The target is L-rhamnose mutarotase from Christensenella, an enzyme that interconverts the two ring forms of the sugar L-rhamnose; the sequence used may be one domain of it.

Target sequence: MAKKRYMMVNELKPEHVEDYKRLHKTCMETKFNGQPQAMWDSGATETLVYIYKNFSIVYIETELELDEVFERLGKTHSNEIWQEEANPWFAVPTTFDGAQEAQYLEKIFDSTQMMNGEFNEF

The binder is a nanobody, numbered here sequentially along the chain shown.

Starting binder sequence: QVQLVQSGGGLVQAGGSLRLSCAASVRDFSDYIMGWYRQAPGKQRELVADILRKGRTYYADSGKGRFTISRDNAKNTVYLQMNRLKPEDTAVYYCHAFRFGRELDEAWGQGTQVTVSS

Structure prediction before any mutation:
């Protein structure tokens, strides 16, 4: 099955950017250590998180619909404790807990898709 | 530094009940995720129940339907009510406090033996 690629952006409160980075960078050494496995179990075959200023940029690859990935993730205990900790750090509530619409970035170029003949889907 | 003092274990017959208590020495108790773990001889320590900062609870399958975690933030205390106890619930039970915050803050209680006889 073809993998689907999603990119999302969420705004953090500026005073919490370092808390957010530390959570992600140190999670394997804390009670949050189940989150990478929870992402895999939910169908996210790759999850990468980047920071630009006070924006969290999340890349997800999956063979599933993204809504299904988030539905599965939202049922995990790992994600419940993760979101309880991180949700207050966002300037606007995120879609990772299923509370609002995803903050998708607009894809404006895809060389593989274009070479496969899908020129007009932007 | 969080200090956790447990009470309430002991010997009980199968089908019986016990209530475990854990008192925390901390100012901001409501900021902690509180939990109970157990460790039987020769086994790894396992999560039994968590209670999150806003009161949402989680139970491992082994105790779901029989165990109830609760917290009293005014008394800085977390409880585990264990009903319909089985011999396989025999273990040392540990209270756990966790706060990620600016400084990682994690503590374990001293452990209390729960023994369930057939």
């Amino acid at each position: 099955m073809a993998k689907k690629r999603y990119m999302m952006v969420n705004e953090l409160k500026p005073e919490h950017v370092e808390d957010y980075k530390r959570l992600h960078k140190t999670c394997m050494e804390t009670k949050f250590n189940g989150q990478p496995q929870a992402m895999w179990d939910s169908g996210a075959t790759e999850t990468l998180v980047y920071i630009y200023k006070n924006f969290s940029i999340v890349y997800i690859e999956t063979e599933l619909e993204l809504d299904e990935v988030f539905e599965r993730l939202g049922k995990t205990h790992s994600n419940e404790i993760w979101q309880e900790e991180a949700n207050p750090w966002f300037a606007v509530p995120t879609t990772f807990d299923g509370a609002q619409e995803a903050q998708y970035l607009e894809k404006i170029f895809d060389s593989t898709q274009m070479m496969n003949g899908e020129f007009n889907e932007f | 530094q969080v200090q956790l003092v447990q009470s309430g274990g002991g010997l009980v017959q199968a089908g019986g009940s016990l209530r475990l208590s854990c008192a925390a020495s901390v100012r901001d108790f409501s900021d902690y995720i509180m939990g109970w773990y157990r460790q039987a001889p020769g086994k790894q320590r396992e999560l039994v129940a968590d209670i999150l900062r806003k009161g949402r609870t989680y139970y491992a399958d082994s105790g779901k339907g029989r165990f109830t975690i609760s917290r009293d933030n005014a008394k800085n205390t977390v409880y585990l009510q264990m009903n319909r106890l089985k011999p396989e619930d025999t273990a040392v039970y540990y209270c756990h406090a966790f706060r990620f915050g600016r400084e990682l803050d994690e503590a374990w209680g001293q452990g209390t033996q729960v023994t369930v006889s057939s």

The structures and the effects on binding described here all come from a prediction model; they are reasonable guesses, and nothing has been measured.

In the starting model, the nanobody sits on a patch built from the target's helices and one short loop, T30 to F32. The patch is mixed in character. The target's E80, E84 and E85 make it strongly acidic, its K31 and R22 add positive charge, and its L23, F32, I81 and W89 offer greasy surface. Binder CDR1 contributes I33, which lies against the target's K31 and I81. CDR2 covers the acidic helix: D50 pairs with K31 and H77, L52 rests on E80, I81 and E84, R53 and R56 form salt bridges with the glutamates, and Y58 covers H77. From CDR3, F98 sits on the T30–F32 loop, F100 fills a pocket lined by R22, L23, F32, E85 and W89, the backbone of G101 hydrogen-bonds to R22, and L104 touches T30. Framework Y37 adds a hydrogen bond to K31. This design is the first incumbent.

The first candidate is I33F, in CDR1. The isoleucine lies against the target's K31 and I81, and the mutation swaps a branched aliphatic side chain for a larger, flat aromatic one. With I33F in place, the binder plausibly binds the target about the same, so the incumbent stays. In the model F33 keeps both neighbours and also reaches the target's E84. Perhaps one more contact at the edge of an already covered surface adds little.

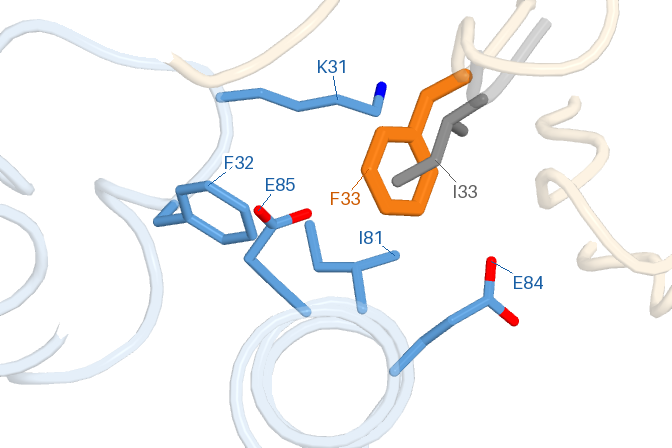
I33F in close-up, with the old side chain in gray, the new one in orange and the target's K31, F32, I81, E84 and E85 in blue. These views use one predicted model apiece and draw its polar contacts as dashes; the discussion ignores those that don't recur across predictions.

Next comes R53S, in CDR2. R53 is busy: its side chain forms salt bridges with the target's E84 and E85 and hydrogen-bonds to the backbone of E84, while its own backbone also bonds to E84. Serine is short and uncharged. It seems that the R53S variant binds the target much less strongly than the running best, as far as the model can tell. The incumbent stays. The model no longer places S53 with any certainty. The likely reason is the loss of a long positive side chain facing two glutamates.

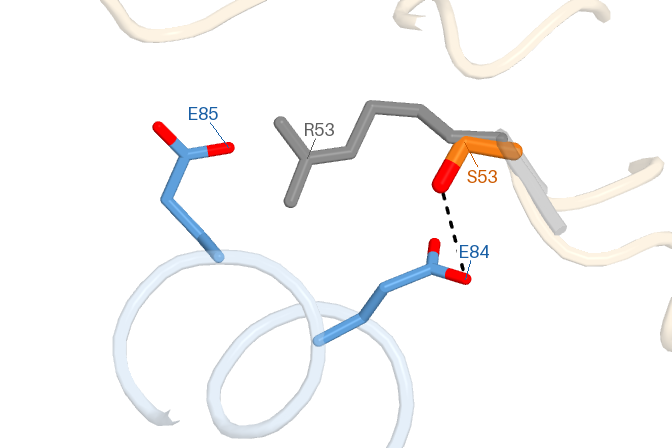
R53S in close-up, beside the target's E84 and E85.

The next candidate pairs two mutations, L52I/L104N. L52 in CDR2 rests on the target's E80, I81 and E84; L104 in CDR3 lies against T30. Checked L52I/L104N in silico; it looks like a binder downgrade, a plain one, and the incumbent is kept. I52 still covers E80 and E84 but no longer I81, and N104 only grazes T30. Both changes plausibly thin out the greasy contact, though the pair cannot show which matters more.

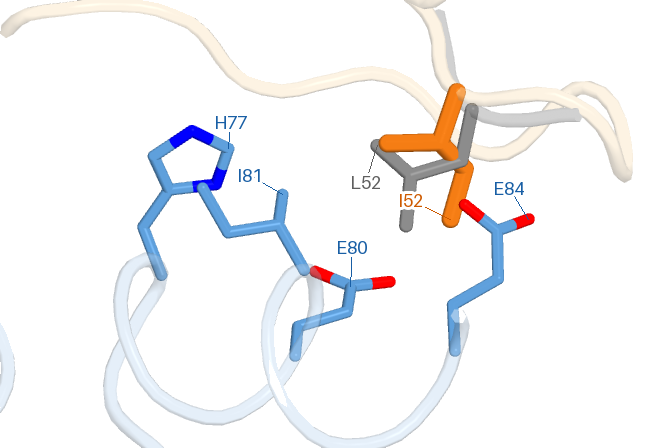
The L52I part of this candidate, with the target's H77, E80, I81 and E84.

F98D turns to CDR3. F98 covers the target's T30, K31 and F32; aspartate is smaller and negatively charged, which might in principle appeal to K31. With F98D in place, the binder plausibly binds the target far worse, and the incumbent holds. The model finds no dependable position for D98. A charge probably cannot replace a broad aromatic face against this loop, whatever it offers the lysine.

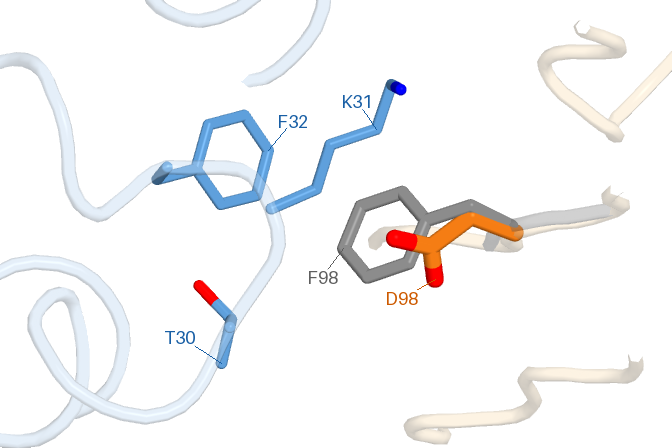
F98D laid onto the earlier design's pose, near the target's T30, K31 and F32.

D50R/G101V changes two loops at once. D50 in CDR2 forms a salt bridge with the target's K31 and both hydrogen-bonds to and lies against H77. G101 in CDR3 gives a backbone hydrogen bond to R22. It seems that the D50R/G101V variant binds the target far less strongly than the running best, by prediction, so neither mutation is carried forward. Neither new residue is placed reliably. R50 would put a positive charge where K31 had a negative partner, a probable source of trouble, but V101 may share the blame.

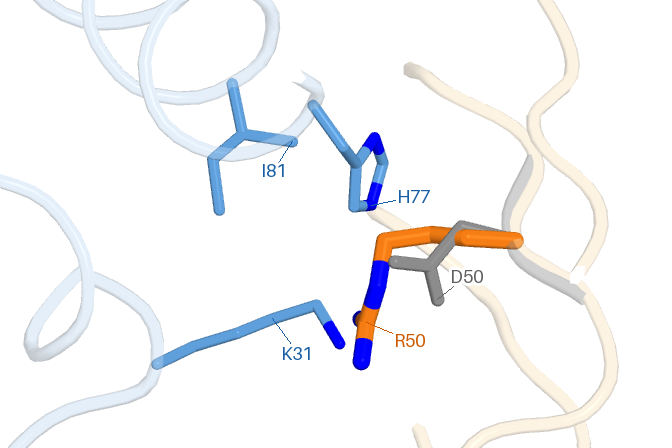
The D50R part of this candidate laid onto the earlier design's pose, with the target's K31, H77 and I81.

G101P tests the glycine by itself. In the incumbent, the backbone of G101 hydrogen-bonds to the target's R22; proline is the stiffest of the residues, glycine the most flexible. Checked G101P in silico; it looks like a severe binder downgrade, and the glycine stays. The model loses its grip on how this part of CDR3 sits. Proline's rigidity may keep the loop from taking the shape it needs.

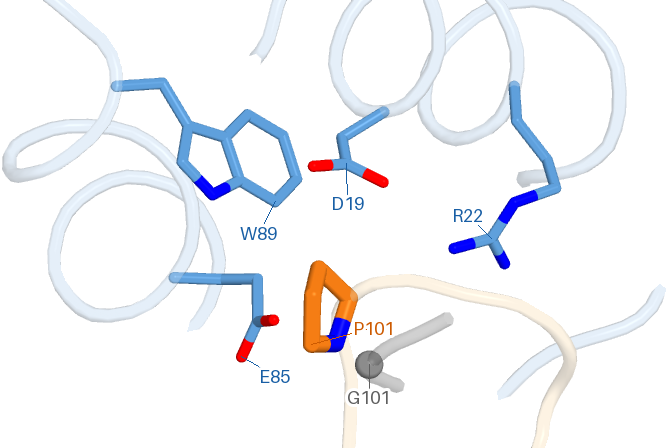
G101P laid onto the earlier design's pose, around the target's D19, R22, E85 and W89.

L52Y returns to the leucine that sits on the target's E80, I81 and E84. Tyrosine is bulkier, and brings a ring and a hydroxyl. With L52Y in place, the binder plausibly binds the target much worse, and the incumbent is unchanged. No trustworthy position emerges for Y52. The simplest inference is size: the space that holds leucine may not admit a large ring.

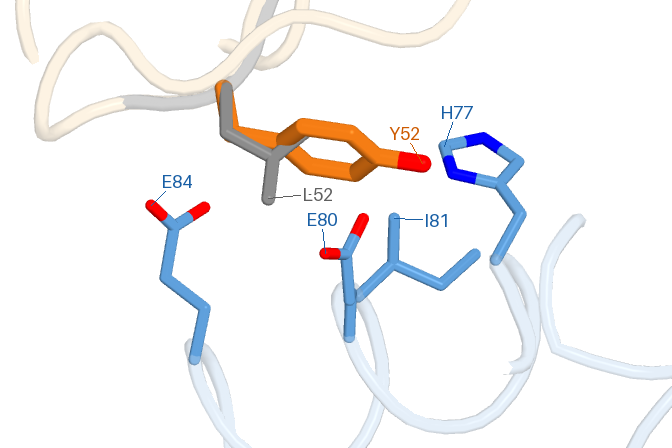
L52Y laid onto the earlier design's pose, with the target's H77, E80, I81 and E84.

R53N revisits the arginine that pairs with the target's E84 and E85. Asparagine is polar and can hydrogen-bond, but it is shorter and carries no charge. It seems that the R53N variant binds the target far less strongly than the running best, on the model's estimate. The incumbent remains. N53 has no reliably modelled contact. As with serine, the missing positive charge is a reasonable suspect.

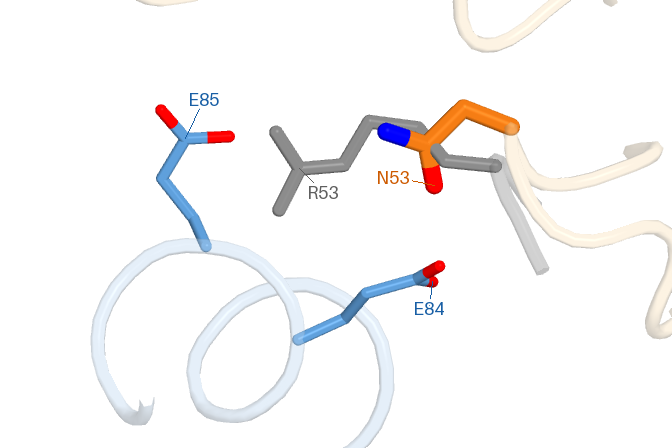
R53N in close-up, beside the target's E84 and E85.

K54S moves one residue along CDR2. The backbone of K54 hydrogen-bonds to the target's E84, while the lysine side chain has no listed contact, despite carrying a charge opposite to the glutamate's. Serine is small, polar and neutral. Checked K54S in silico; it looks like a binder upgrade, a plain one, and K54S becomes the new incumbent. The backbone bond survives and the S54 side chain adds its own hydrogen bond to E84. A short hydroxyl probably suits this close spot better than a long, flexible chain.

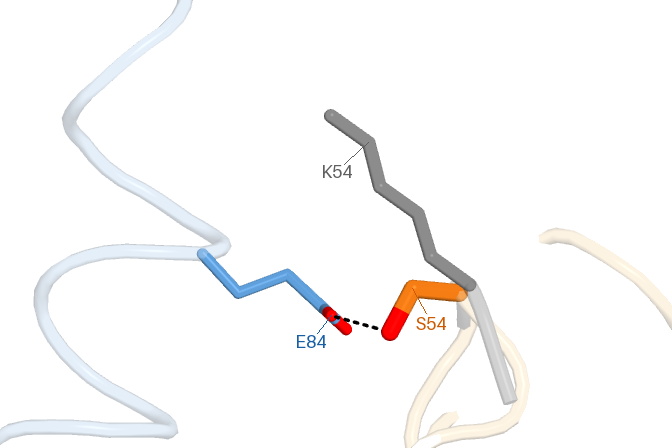
K54S in close-up, beside the target's E84.

L52I/R56D is built on that incumbent. L52 still covers the target's E80, I81 and E84, and R56 forms a salt bridge with E80; the second mutation reverses that charge. With L52I/R56D in place, the binder plausibly binds the target far worse, so the incumbent stands. I52 keeps E80 and E84 but loses I81, D56 sits close to the like-charged E80, and the side-chain bond from S54 to E84 disappears. Repulsion between the two acids is a likely contributor, though the mutations are not separated.

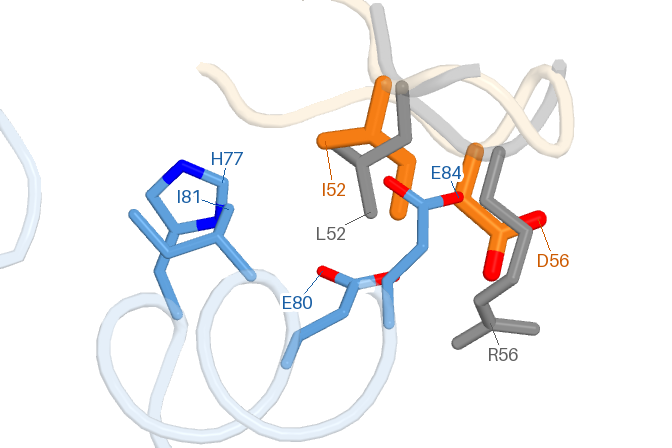
L52I/R56D in close-up, with the target's H77, E80, I81 and E84.

L52F/F98Y changes two greasy residues: L52 on the target's E80, I81 and E84, and F98 on T30, K31 and F32. The first gains a ring, the second a hydroxyl. It seems that the L52F/F98Y variant binds the target far less strongly than the running best, again only as predicted, and the incumbent stays. Neither residue is confidently positioned. An oversized ring at 52 or an awkward hydroxyl at 98 could be responsible; this candidate cannot say which.

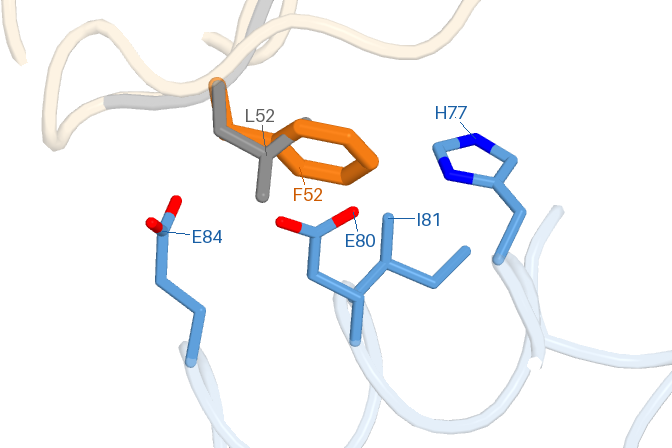
The L52F part of this candidate laid onto the earlier design's pose, with the target's H77, E80, I81 and E84.

F98W keeps an aromatic residue over the target's T30, K31 and F32 but makes it larger. Checked F98W in silico; it looks like a heavy binder downgrade, and phenylalanine is retained. The model does not settle on a position for W98. Since the aromatic character is preserved, the extra bulk is the likelier problem.

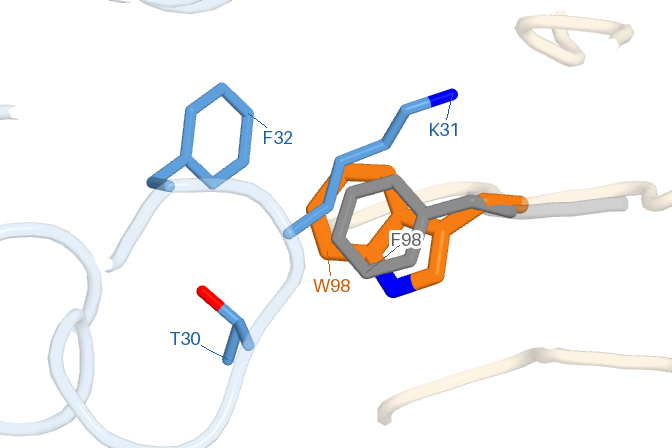
F98W in close-up, beside the target's T30, K31 and F32.

L52S makes the same CDR2 position small and polar, in place of the leucine covering the target's E80, I81 and E84. With L52S in place, the binder plausibly binds the target much worse, and the incumbent is kept. S52 does gain a hydrogen bond to E84. Elsewhere, however, D50 no longer lies against H77, R53 loses its salt bridge with E84, and L104 comes away from T30. One polar bond apparently does not repay the lost greasy contact.

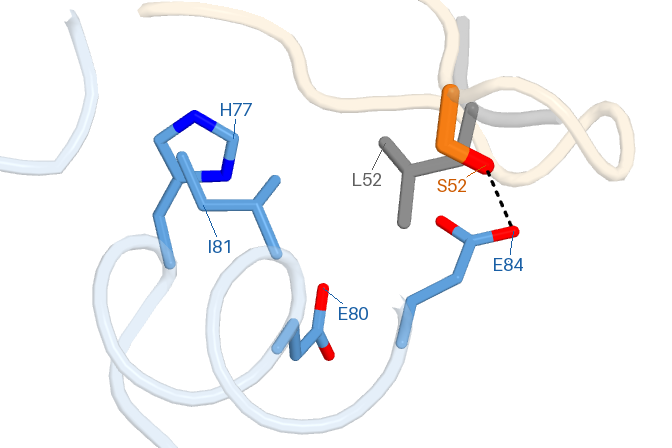
L52S in close-up, with the target's H77, E80, I81 and E84.

I33W/Y58H joins CDR1 and CDR2. I33 lies against the target's K31 and I81, Y58 against H77; the first mutation adds bulk, the second trades a phenol ring for a smaller imidazole. It seems that the I33W/Y58H variant binds the target far less strongly than the running best, according to the model. Nothing is carried forward. Neither side chain is placed dependably. Tryptophan's size is one possible cause, the altered partner for H77 another.

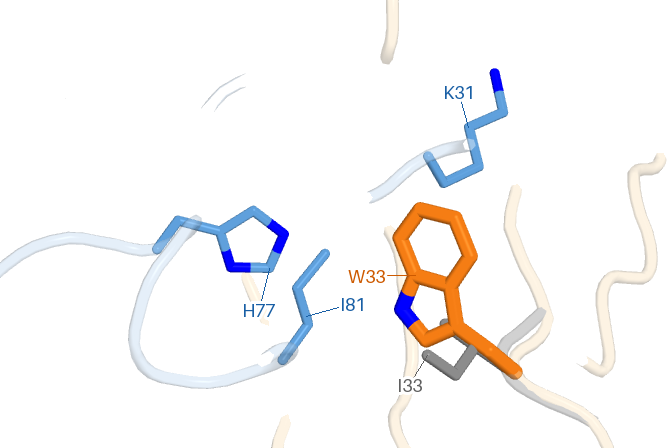
The I33W part of this candidate in close-up, with the target's K31, H77 and I81.

D50H/Y58F alters two neighbours of the target's H77. D50 also forms the salt bridge with K31, while Y58 simply covers the histidine. Checked D50H/Y58F in silico; it looks like a large binder downgrade, and the incumbent stays. The model gives no firm position to either new residue. H50 lacks aspartate's full negative charge, so a weakened pairing with K31 is plausible, but the effect of Y58F is not isolated.

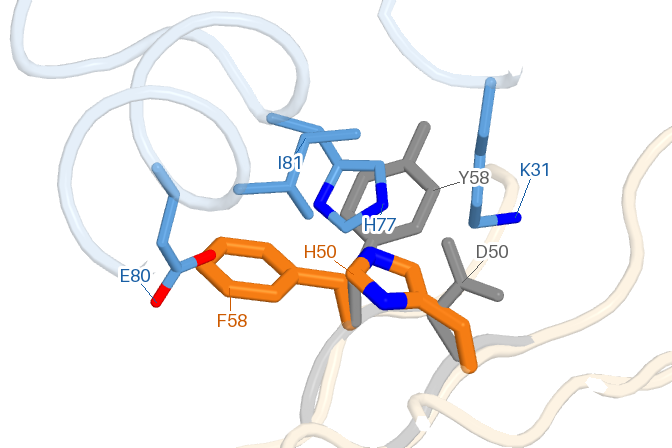
D50H/Y58F laid onto the earlier design's pose, with the target's K31, H77, E80 and I81.

R56Y/Y58W puts larger aromatics along CDR2. R56 holds a salt bridge with the target's E80, and Y58 covers H77. With R56Y/Y58W in place, the binder plausibly binds the target far worse, leaving the incumbent as it was. Here the new contacts can be read: Y56 lies on E80 and W58 on H77. What is missing is the salt bridge, a likely part of the loss, with the contribution of W58 unknown.

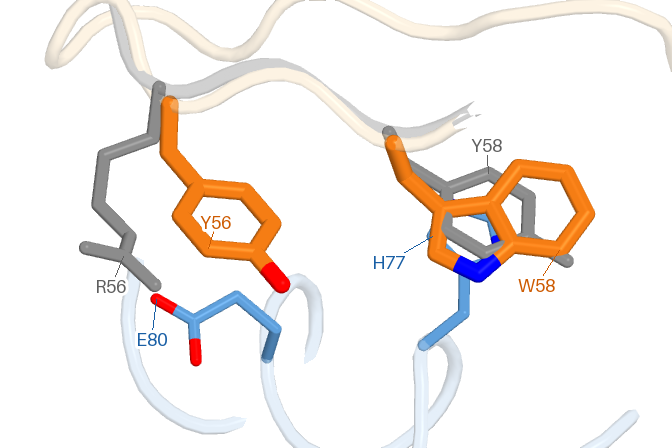
R56Y/Y58W in close-up, beside the target's H77 and E80.

I33F/R53P combines a CDR1 change with one in CDR2. I33 touches the target's K31 and I81; R53 has its salt bridges to E84 and E85 and its hydrogen bonds to E84. Proline is compact, uncharged and rigid. It seems that the I33F/R53P variant binds the target more strongly than the running best, a plain gain by prediction, and both mutations enter the new incumbent. F33 now lies against K31, F32, I81 and E84, while P53 keeps only packing on E84. The wider aromatic contact may help, but the contacts do not explain why giving up the arginine's bonds is tolerated, and the pair leaves the credit unassigned.

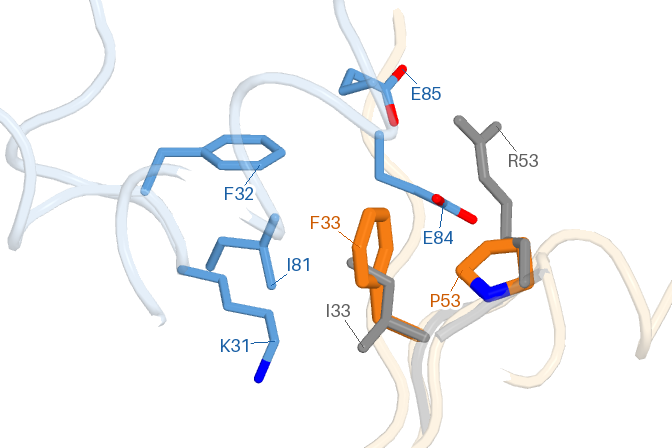
I33F/R53P in close-up, with the target's K31, F32, I81, E84 and E85.

R99L changes a CDR3 residue that has no steady contact with the target. It replaces a long, positively charged side chain with a shorter, greasy one, between F98 and F100. Checked R99L in silico; it looks like a binder upgrade, a plain one, and R99L joins the incumbent. L99 makes no steady contact either, but the backbone of its neighbour F100 gains a hydrogen bond to the target's R22. The benefit may therefore be indirect, through how the loop settles.

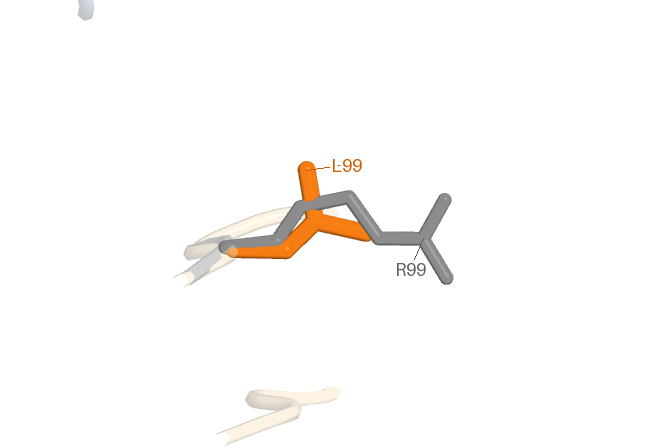
R99L in close-up, where no target residue is close enough to be drawn.

L52D places a negative charge where leucine covers the target's E80, I81 and E84. With L52D in place, the binder plausibly binds the target far worse, and the incumbent remains. D52 has no dependable position in the model. An acid facing two glutamates, with the greasy contact to I81 gone, is an unfavourable exchange on simple charge grounds.

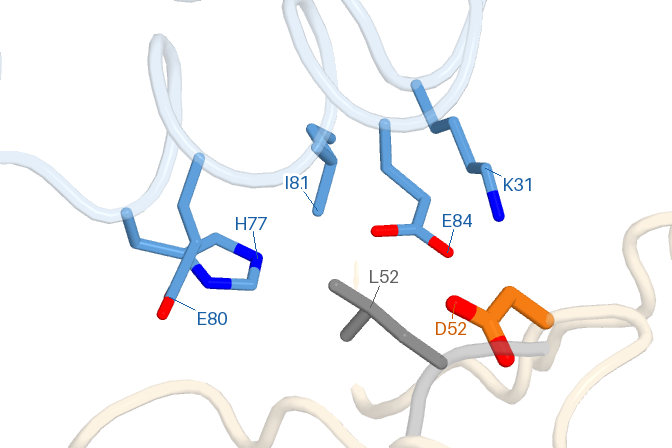
L52D in close-up, with the target's K31, H77, E80, I81 and E84.

The incumbent at this point is the best design overall: the starting nanobody with I33F, R53P, K54S and R99L. It is predicted to bind far better than the start, and its interface is modelled with confidence. That interface also includes R102, whose side chain forms a salt bridge with the target's D19 and whose backbone hydrogen-bonds to R22.

Final binder sequence: QVQLVQSGGGLVQAGGSLRLSCAASVRDFSDYFMGWYRQAPGKQRELVADILPSGRTYYADSGKGRFTISRDNAKNTVYLQMNRLKPEDTAVYYCHAFLFGRELDEAWGQGTQVTVSS

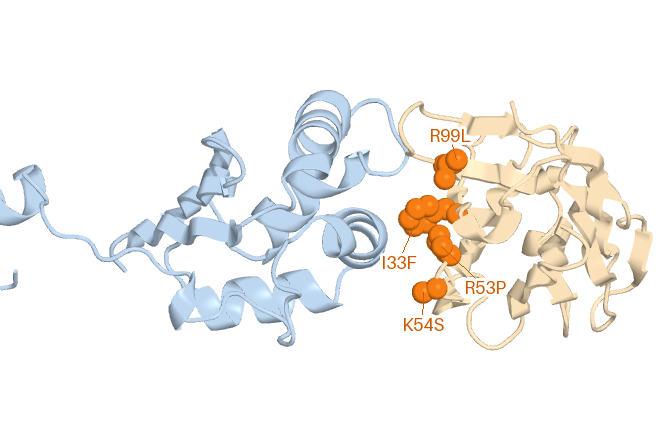
The whole final complex, target in pale blue and binder in pale orange, with the side chains that differ from the start as orange spheres.

Taken together, the predictions favor a binder that meets this target with well-fitted greasy side chains, framed by charges of the right sign. Position 52 wants leucine over the target's E80, I81 and E84: tyrosine, serine and aspartate each fail there alone, while isoleucine and phenylalanine appear only in losing pairs. Position 98 wants phenylalanine on the T30–F32 loop; aspartate and tryptophan are both heavily penalized, and tyrosine is untested by itself. Position 101 favors glycine over proline, with valine seen only in a losing pair. F100, never varied, fills the pocket around R22 and W89 in the model.

Near the glutamates, a small hydroxyl at 54 is favored, and R56 looks worth keeping for E80, though its replacements always came with another change. The same caution covers D50, facing K31 and H77, and Y58, over H77. Position 33 accepts phenylalanine, neutral alone and part of a winning pair; tryptophan is doubtful. Position 53 resists a simple rule: serine and asparagine lose badly in place of arginine, yet proline is accepted alongside F33 and S54. Position 99 shows that a residue without steady contact can still matter. What to avoid, on these predictions, is added acid beside E80 and E84, oversized rings at 52 or 98, and a stiffened loop at 101.